The target is an HK97 gp10 family phage protein from Streptomyces.

Target sequence: MSGGAFTDPTALAAALERGAAQTVAAMHAVMRHRSQALVEQVQHNASGRPGPRVITGKYRASWRADVQAAGPVVVAEVGTSAPQARRLAFGFVGADSLGRHYAQPPFPHLGPAVAQAGPVLVRELNDAVKRSL

Starting minibinder sequence: MAKYLFVALFDPKLAEKAKKLFEKILEDEDLDDEEVDEKISKLVKKLGKESSPDSEGDFDIYFFKN

In silico complex, binder last:
Amino acid sequence: MSGGAFTDPTALAAALERGAAQTVAAMHAVMRHRSQALVEQVQHNASGRPGPRVITGKYRASWRADVQAAGPVVVAEVGTSAPQARRLAFGFVGADSLGRHYAQPPFPHLGPAVAQAGPVLVRELNDAVKRSL
Amino acid sequence: MAKYLFVALFDPKLAEKAKKLFEKILEDEDLDDEEVDEKISKLVKKLGKESSPDSEGDFDIYFFKN
């Protein structure tokens, strides 16, 4: 955005509002794109070793992304409601009915995908903001 | 349920307030998934009304594991 000099405060304010609207739209697009890419990476990581063993594919297919936005606030949810998900994705520490304690590490399908996705998301958001100004 | 929330805020002045509000919803073990989704949606709308985009394009992003 080669803004140039504005001598009219109303024109400057209008230009800033257009830039802000373009920035919000760009942020939404990046969040939508990267959240869907994260779902696809999780599904890929869950399709064999070292990811979790998949009996049917229902678990793999249950991963989804939902994005919502209001002005300059954008929230993306990436997850699954599958009943085994918390144990597989985050691991488990607990006790059974006999008081025996367990620690099960997470399977490497979600963690590695998030670790990869975070920096890419930040970079693409920064790029989108720079283009919109 | 296993999910991550990625929250991007293009108004850094509200960032710490927003972070605390999202954490409060996500840490409430008494809420079911539908109640969490409804509260998140309402919070997004409320923050959207209170926020103004930063003129220099600054933003904050938070990751929440739930």

All structures and binding effects here, however plausible, are computed predictions rather than measurements.

The first variant changes the binder from A to V at position 8, L to I at 14, I to V at 61 and F to M at 63. In the starting design, A8 touches target M31 and pairs with the backbone of target V74, L14 has no steady contact, and I61 and F63 rest on target L121 and G118, respectively. Basically, these mutations push predicted binding upward, and the variant becomes the current lead. V8 keeps the alanine's contacts and adds target L125, while I14, V61 and M63 only graze the target. Valine suits a strand and may fill the space between M31 and L125 better, but its contribution is not isolated.

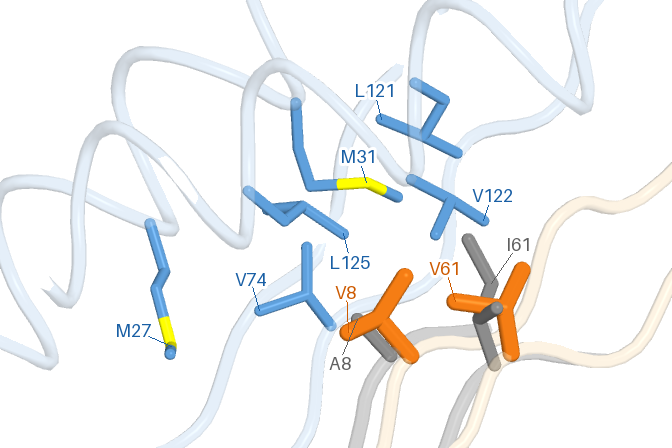
A to V at position 8 and I to V at 61 near target M31, L121 and L125, with old side chains gray, new ones orange and target residues blue. Throughout, dashed lines are the polar contacts of just the one model drawn; the text counts only contacts that most of the models share.

Next come A to L at position 2 and L to I at 9. Binder A2 pairs with the backbone of target T80 and touches A85, R86 and F90, while binder L9 lies against target V73. If both mutations are engineered in, the target is expected to find the binder a tighter partner, so both are carried forward. L2 additionally reaches target W63 and L110, and I9 stays on V73. Fuller occupation of a largely hydrophobic pocket is a plausible reason, though isoleucine's preference for strands could also help.

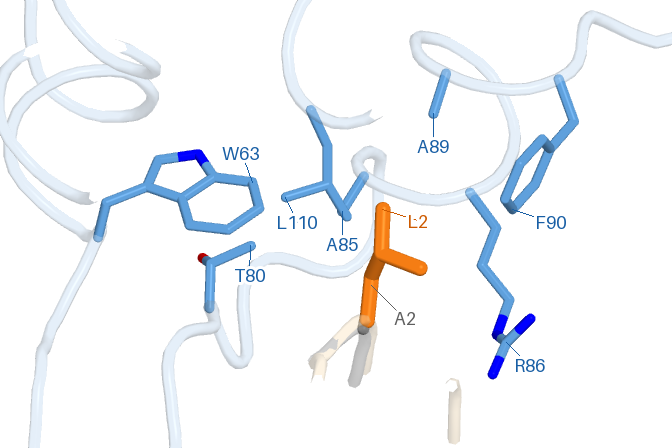
A to L at position 2, among target W63, A85, R86, F90 and L110.

L to E at position 2 is paired with F to Y at 22. Binder L2 occupies that pocket, and F22, in the first helix, touches target V75. Should these mutations be made, recognition of the target is predicted to deteriorate sharply, and the current lead stands. The binder cannot be placed reliably, so there are no new contacts to read. Burying a carboxylate among nonpolar side chains is a likely cost, but the added hydroxyl at 22 may share the blame.

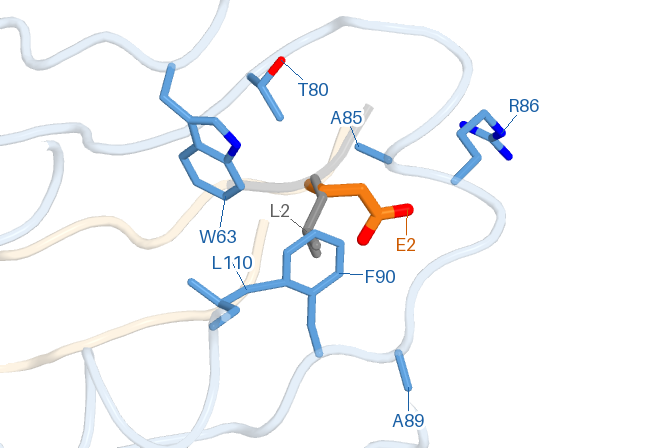
L to E at position 2, with target W63, R86, F90 and L110.

F to G at position 10 removes a ring that lies against target T23, V24, M27 and P72, just past the binder's first strand. In this variant, modelled recognition of the target is better, and it becomes the current lead. G10 retains only the backbone hydrogen bond to P72, but binder F59 now reaches target M27 and binder V61 settles against target V122. The ring may have kept these residues from seating well, or glycine may let the loop turn more easily.

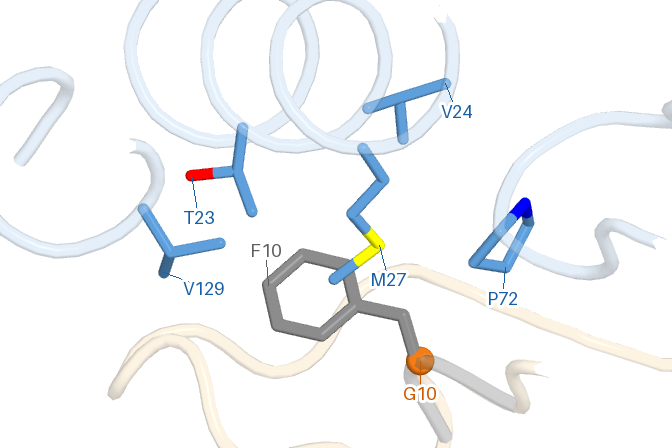
F to G at position 10, beside target T23, V24, M27 and P72.

Another variant combines M to R at position 1, K to R at 3, F to M at 6 and L to Q at 47. On the target, M1 touches S81, K3 forms a salt bridge with E77, F6 meets L38 and L121, and L47 meets V73. The predicted effect on binding, judged against the current lead, is neutral, and none is kept. R1 and R3 both form salt bridges with target E77, and M6 keeps the ring's partners while adding target S35. Binder Q47 and I9 loosen from V73, so gains and losses may cancel.

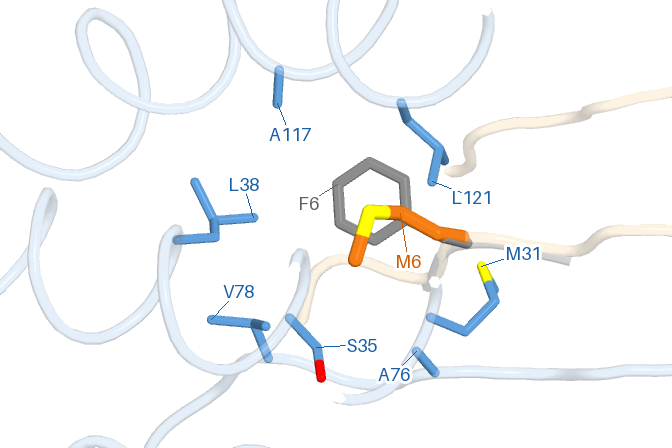
F to M at position 6, near target S35, L38, A76 and L121.

K to M at position 65 replaces a lysine in the binder's second strand that just brushes target F90. Of note, this mutation leaves predicted affinity as is, and it is not adopted. M65 does settle against the F90 ring, as a nonpolar side chain might, but the contact is perhaps too peripheral to matter.

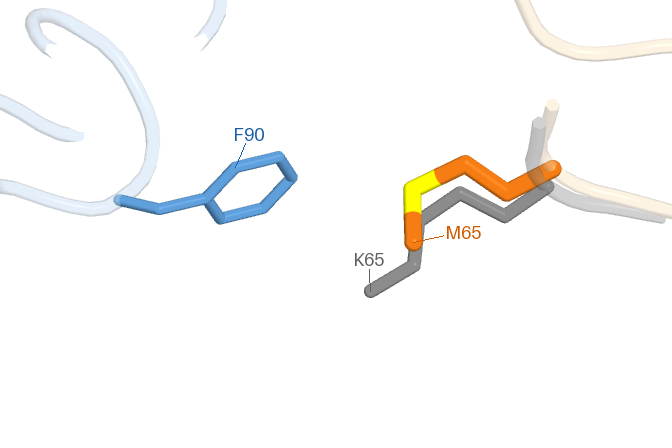
K to M at position 65, next to target F90.

The next set is L to Y at position 5, V to F at 8, and G to L at both 10 and 57. Binder L5 touches target V75, V8 sits against target M31 and L125, G10 bonds to the target backbone at P72, and G57 skims target V129 and L133. Basically, the set pushes computed binding far downward, and it is dropped. Y5 moves to target E77, F8 and L10 both contact target M27, and L57 meets target T23, while binder P53 loses target A20 and V24. The extra bulk may pry the P53 loop away, consistent with the benefit of trimming position 10, though no single mutation can be blamed.

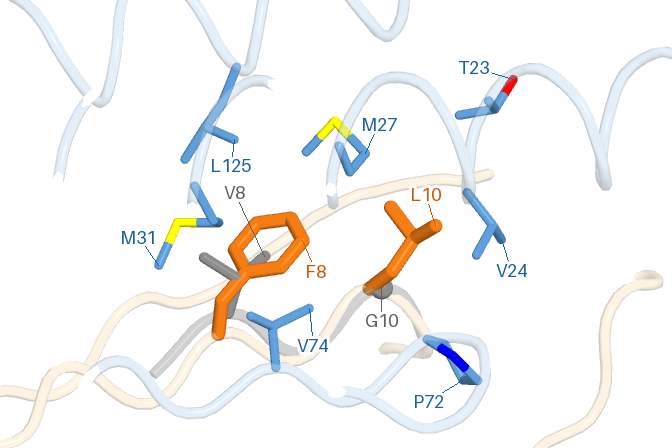
V to F at position 8 and G to L at 10, with target V24, M27, M31, P72 and L125.

F to R at position 59 alters a binder loop residue nestled against target M27, L125, N126 and V129. If arginine is engineered in here, the target is predicted to find the binder a much looser partner, so F59 stays. R59 keeps V129 and makes a backbone hydrogen bond with N126, but gives up M27 and L125. This mostly nonpolar patch probably needs a broad hydrophobic face, which a flexible, charged side chain supplies poorly.

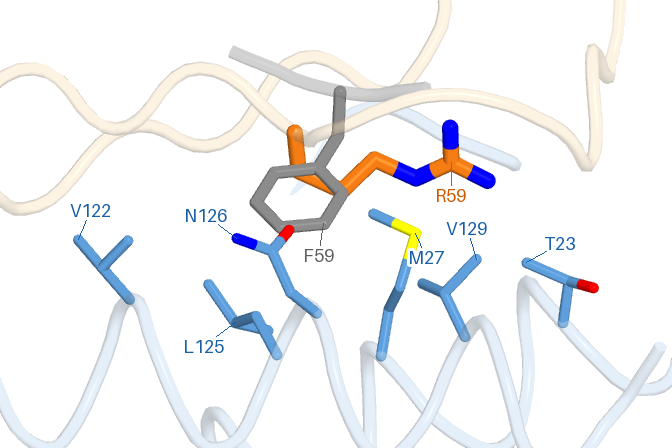
F to R at position 59, among target M27, L125, N126 and V129.

M to L at position 1 changes the binder's terminal residue, which leans on target S81. Should it be made, recognition is expected to continue essentially unaltered, and the current lead keeps M1. L1 still touches S81 and adds a backbone hydrogen bond to target R86. A bond at a potentially mobile chain end may be worth little.

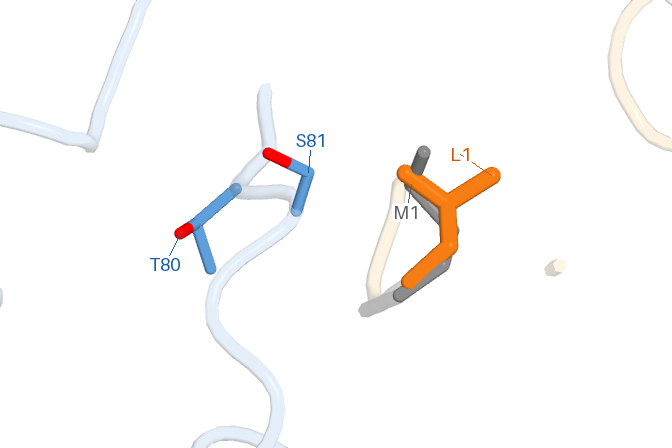
M to L at position 1, beside target T80 and S81.

E to R at position 56 reverses the charge of a binder loop residue in glancing contact with target L133. In this variant, predicted recognition is intact but no better, so it is set aside. R56 is just as loosely associated with L133, which suggests that either charge mostly faces solvent.

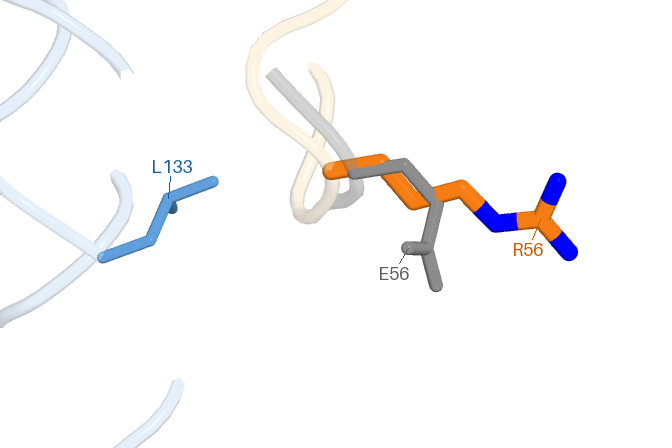
E to R at position 56, near target L133.

V to S at position 7 puts a small polar residue in the binder's first strand, where valine rests on target V75. Judged against the current lead, the effect is a reduction in modelled binding, and V7 is retained. S7 only skims target V74 and V75, and binder I9 loses target V73. Serine offers less nonpolar surface and favors strands less, so it may slacken this whole stretch.

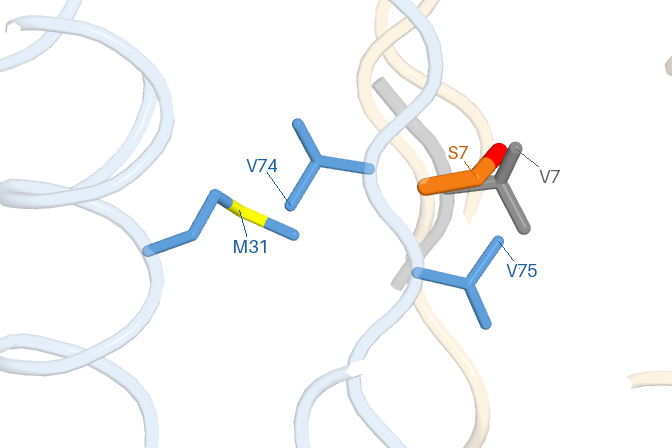
V to S at position 7, with target M31, V74 and V75.

A further variant carries L to R at position 2, L to F at 5, F to L at 22 and F to Y at 59. Binder L2 fills the pocket by target W63, L5 and F22 touch target V75, and F59 covers the patch around target L125. Note that this combination greatly weakens predicted affinity, and it is discarded. The binder shifts: R2 leaves the pocket for a salt bridge with target E77, M1 takes over the pairing with target T80, and F5 pairs with target A76. L22 stays on V75, while Y59 hydrogen bonds to target V122 and N126. The strand appears to slip out of register, perhaps to avoid burying arginine, although the other mutations may contribute.

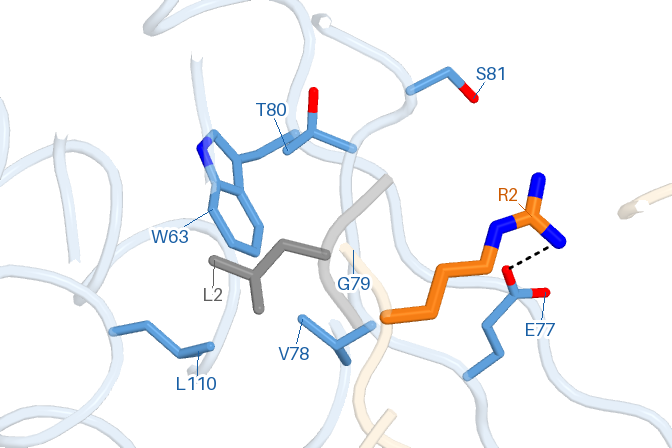
L to R at position 2, with target W63, E77, T80 and L110.

S to A at position 41 comes with S to Q at 52. Binder S41, in the second helix, hydrogen bonds to target Q68, and S52 lies at the fringe of target P72. Basically, the pair moves predicted binding nowhere, and the current lead is unchanged. A41 cannot make the hydrogen bond, and Q52 remains marginal. The bond to Q68 seems dispensable, possibly because water can replace it.

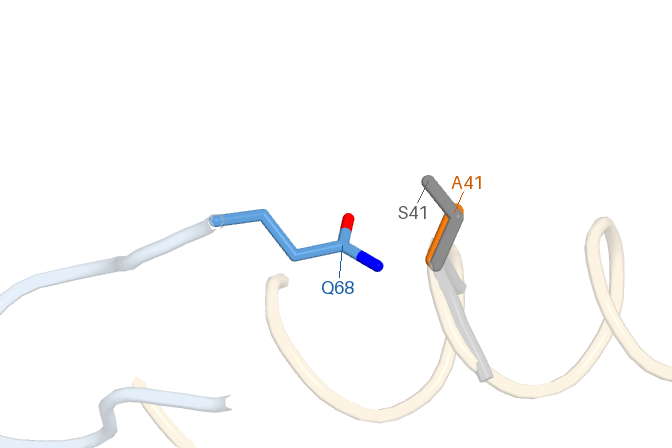
S to A at position 41, next to target Q68.

S to N at position 51 is tried with F to I at 59. Binder S51 touches target P72, and F59 spans target M27, L125, N126 and V129. If both are engineered in, the target is expected to find the binder a looser partner, and neither is kept. N51 eases off P72, while I59 holds L125 and N126 but misses M27 and V129. Hydrophobicity without the ring's reach may be insufficient, though the mutation at 51 confounds that reading.

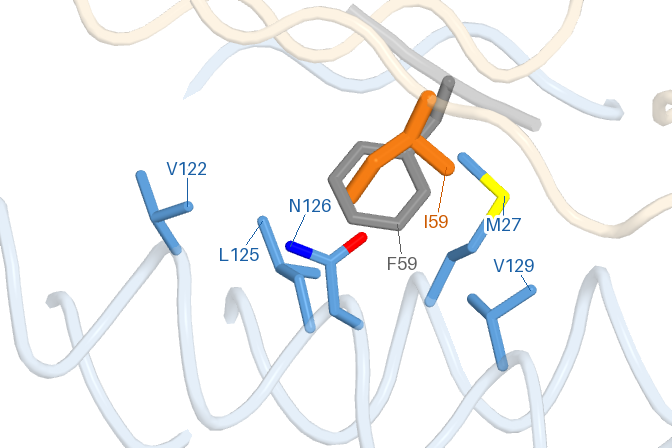
F to I at position 59, among target M27, L125, N126 and V129.

I to F at position 9 enlarges a binder strand residue that sits on target V73. Should this mutation be made, computed recognition deteriorates severely, so I9 remains. F9 leaves V73 and merely brushes target P72, while binder L2 loses target R86 and binder V61 loses target V122. The ring probably cannot fit where leucine and isoleucine do, and it may disturb the binder's seating more widely.

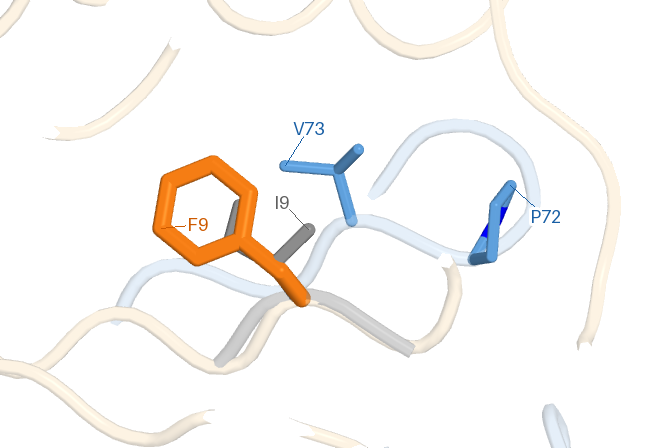
I to F at position 9, beside target P72 and V73.

L to V at position 2 and Y to V at 4 shrink two side chains on the same face of the strand. Binder L2 contacts target W63, A85, R86, F90 and L110, and Y4 touches target V114. In this variant, modelled recognition is about the same, and the current lead stays. Both valines preserve the backbone pairing. V2 keeps only A85 and R86 in the pocket, but V4 picks up L110 alongside V114. That may compensate, or the pocket may not need to be completely filled.

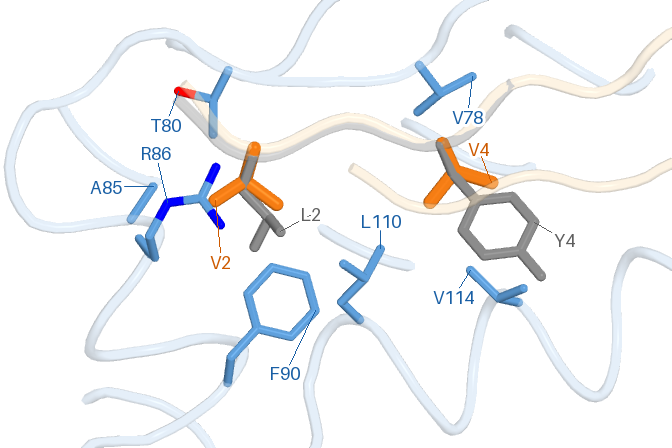
L to V at position 2 and Y to V at 4, with target A85, R86, F90, L110 and V114.

F to L at position 6 is combined with F to Q at 59. Binder F6 lies against target L38 and L121, and F59 against target M27, L125, N126 and V129. The predicted effect on binding, judged against the current lead, is a large reduction, and both are rejected. L6 contacts only target A76, and Q59 is left with a hydrogen bond to N126. Lost hydrophobic contact with the target's helices is the likely cause, but the cost cannot be divided between the two sites.

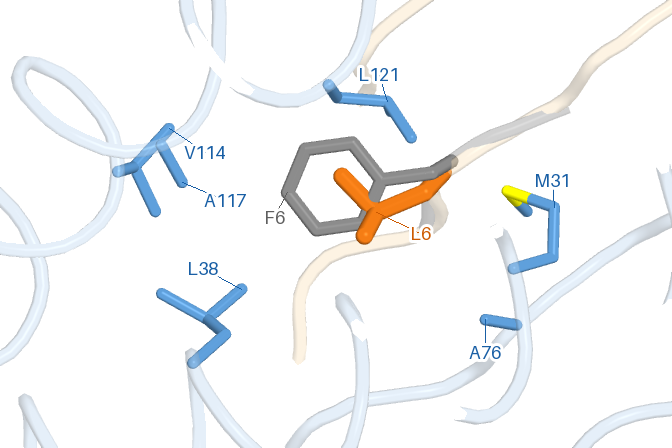
F to L at position 6, near target L38, A76 and L121.

The best design overall is the lead established by F to G at position 10. It differs from the start by carrying L2, V8, I9, G10, I14, V61 and M63, and it is predicted to bind far better, with a confidently modelled interface.

Final sequence: MLKYLFVVIGDPKIAEKAKKLFEKILEDEDLDDEEVDEKISKLVKKLGKESSPDSEGDFDVYMFKN

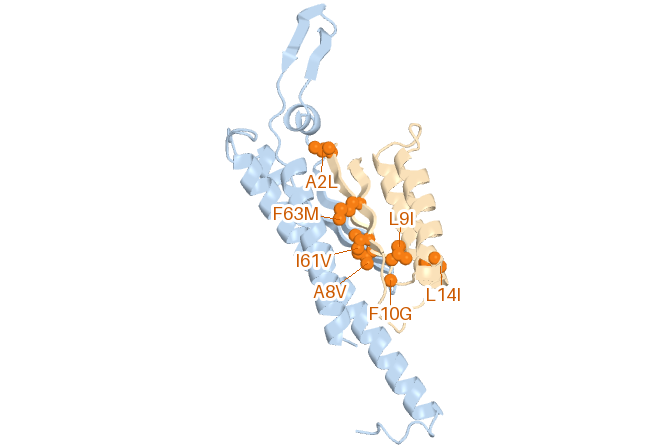
The whole final complex, with the target pale blue, the binder pale orange and side chains that differ from the start as orange spheres.

The predictions favor a binder that extends the target's sheet, with positions 2, 4, 6, 8 and 10 pairing with the backbone of target T80, V78, A76, V74 and P72. On the face toward the target's helices, they favor nonpolar contact: leucine at 2, tyrosine at 4, phenylalanine at 6 and valine at 8. Valines at 2 and 4 are tolerated together, as is methionine at 6 within a larger set of mutations. On the other face, valine at 7 and isoleucine at 9 suit target V75 and V73. Glycine is preferred at 10, apparently leaving room for phenylalanine at 59 to cover target M27, L125 and V129.

The predictions argue against serine at 7, phenylalanine at 9, bulk at 10 and every tested replacement of F59. Charge at 2 also looks costly, although it appears only alongside other mutations. The changes tried at 1, 41, 52, 56 and 65 make little difference, and added polar contacts show no sign of making up for lost strand register or hydrophobic fit.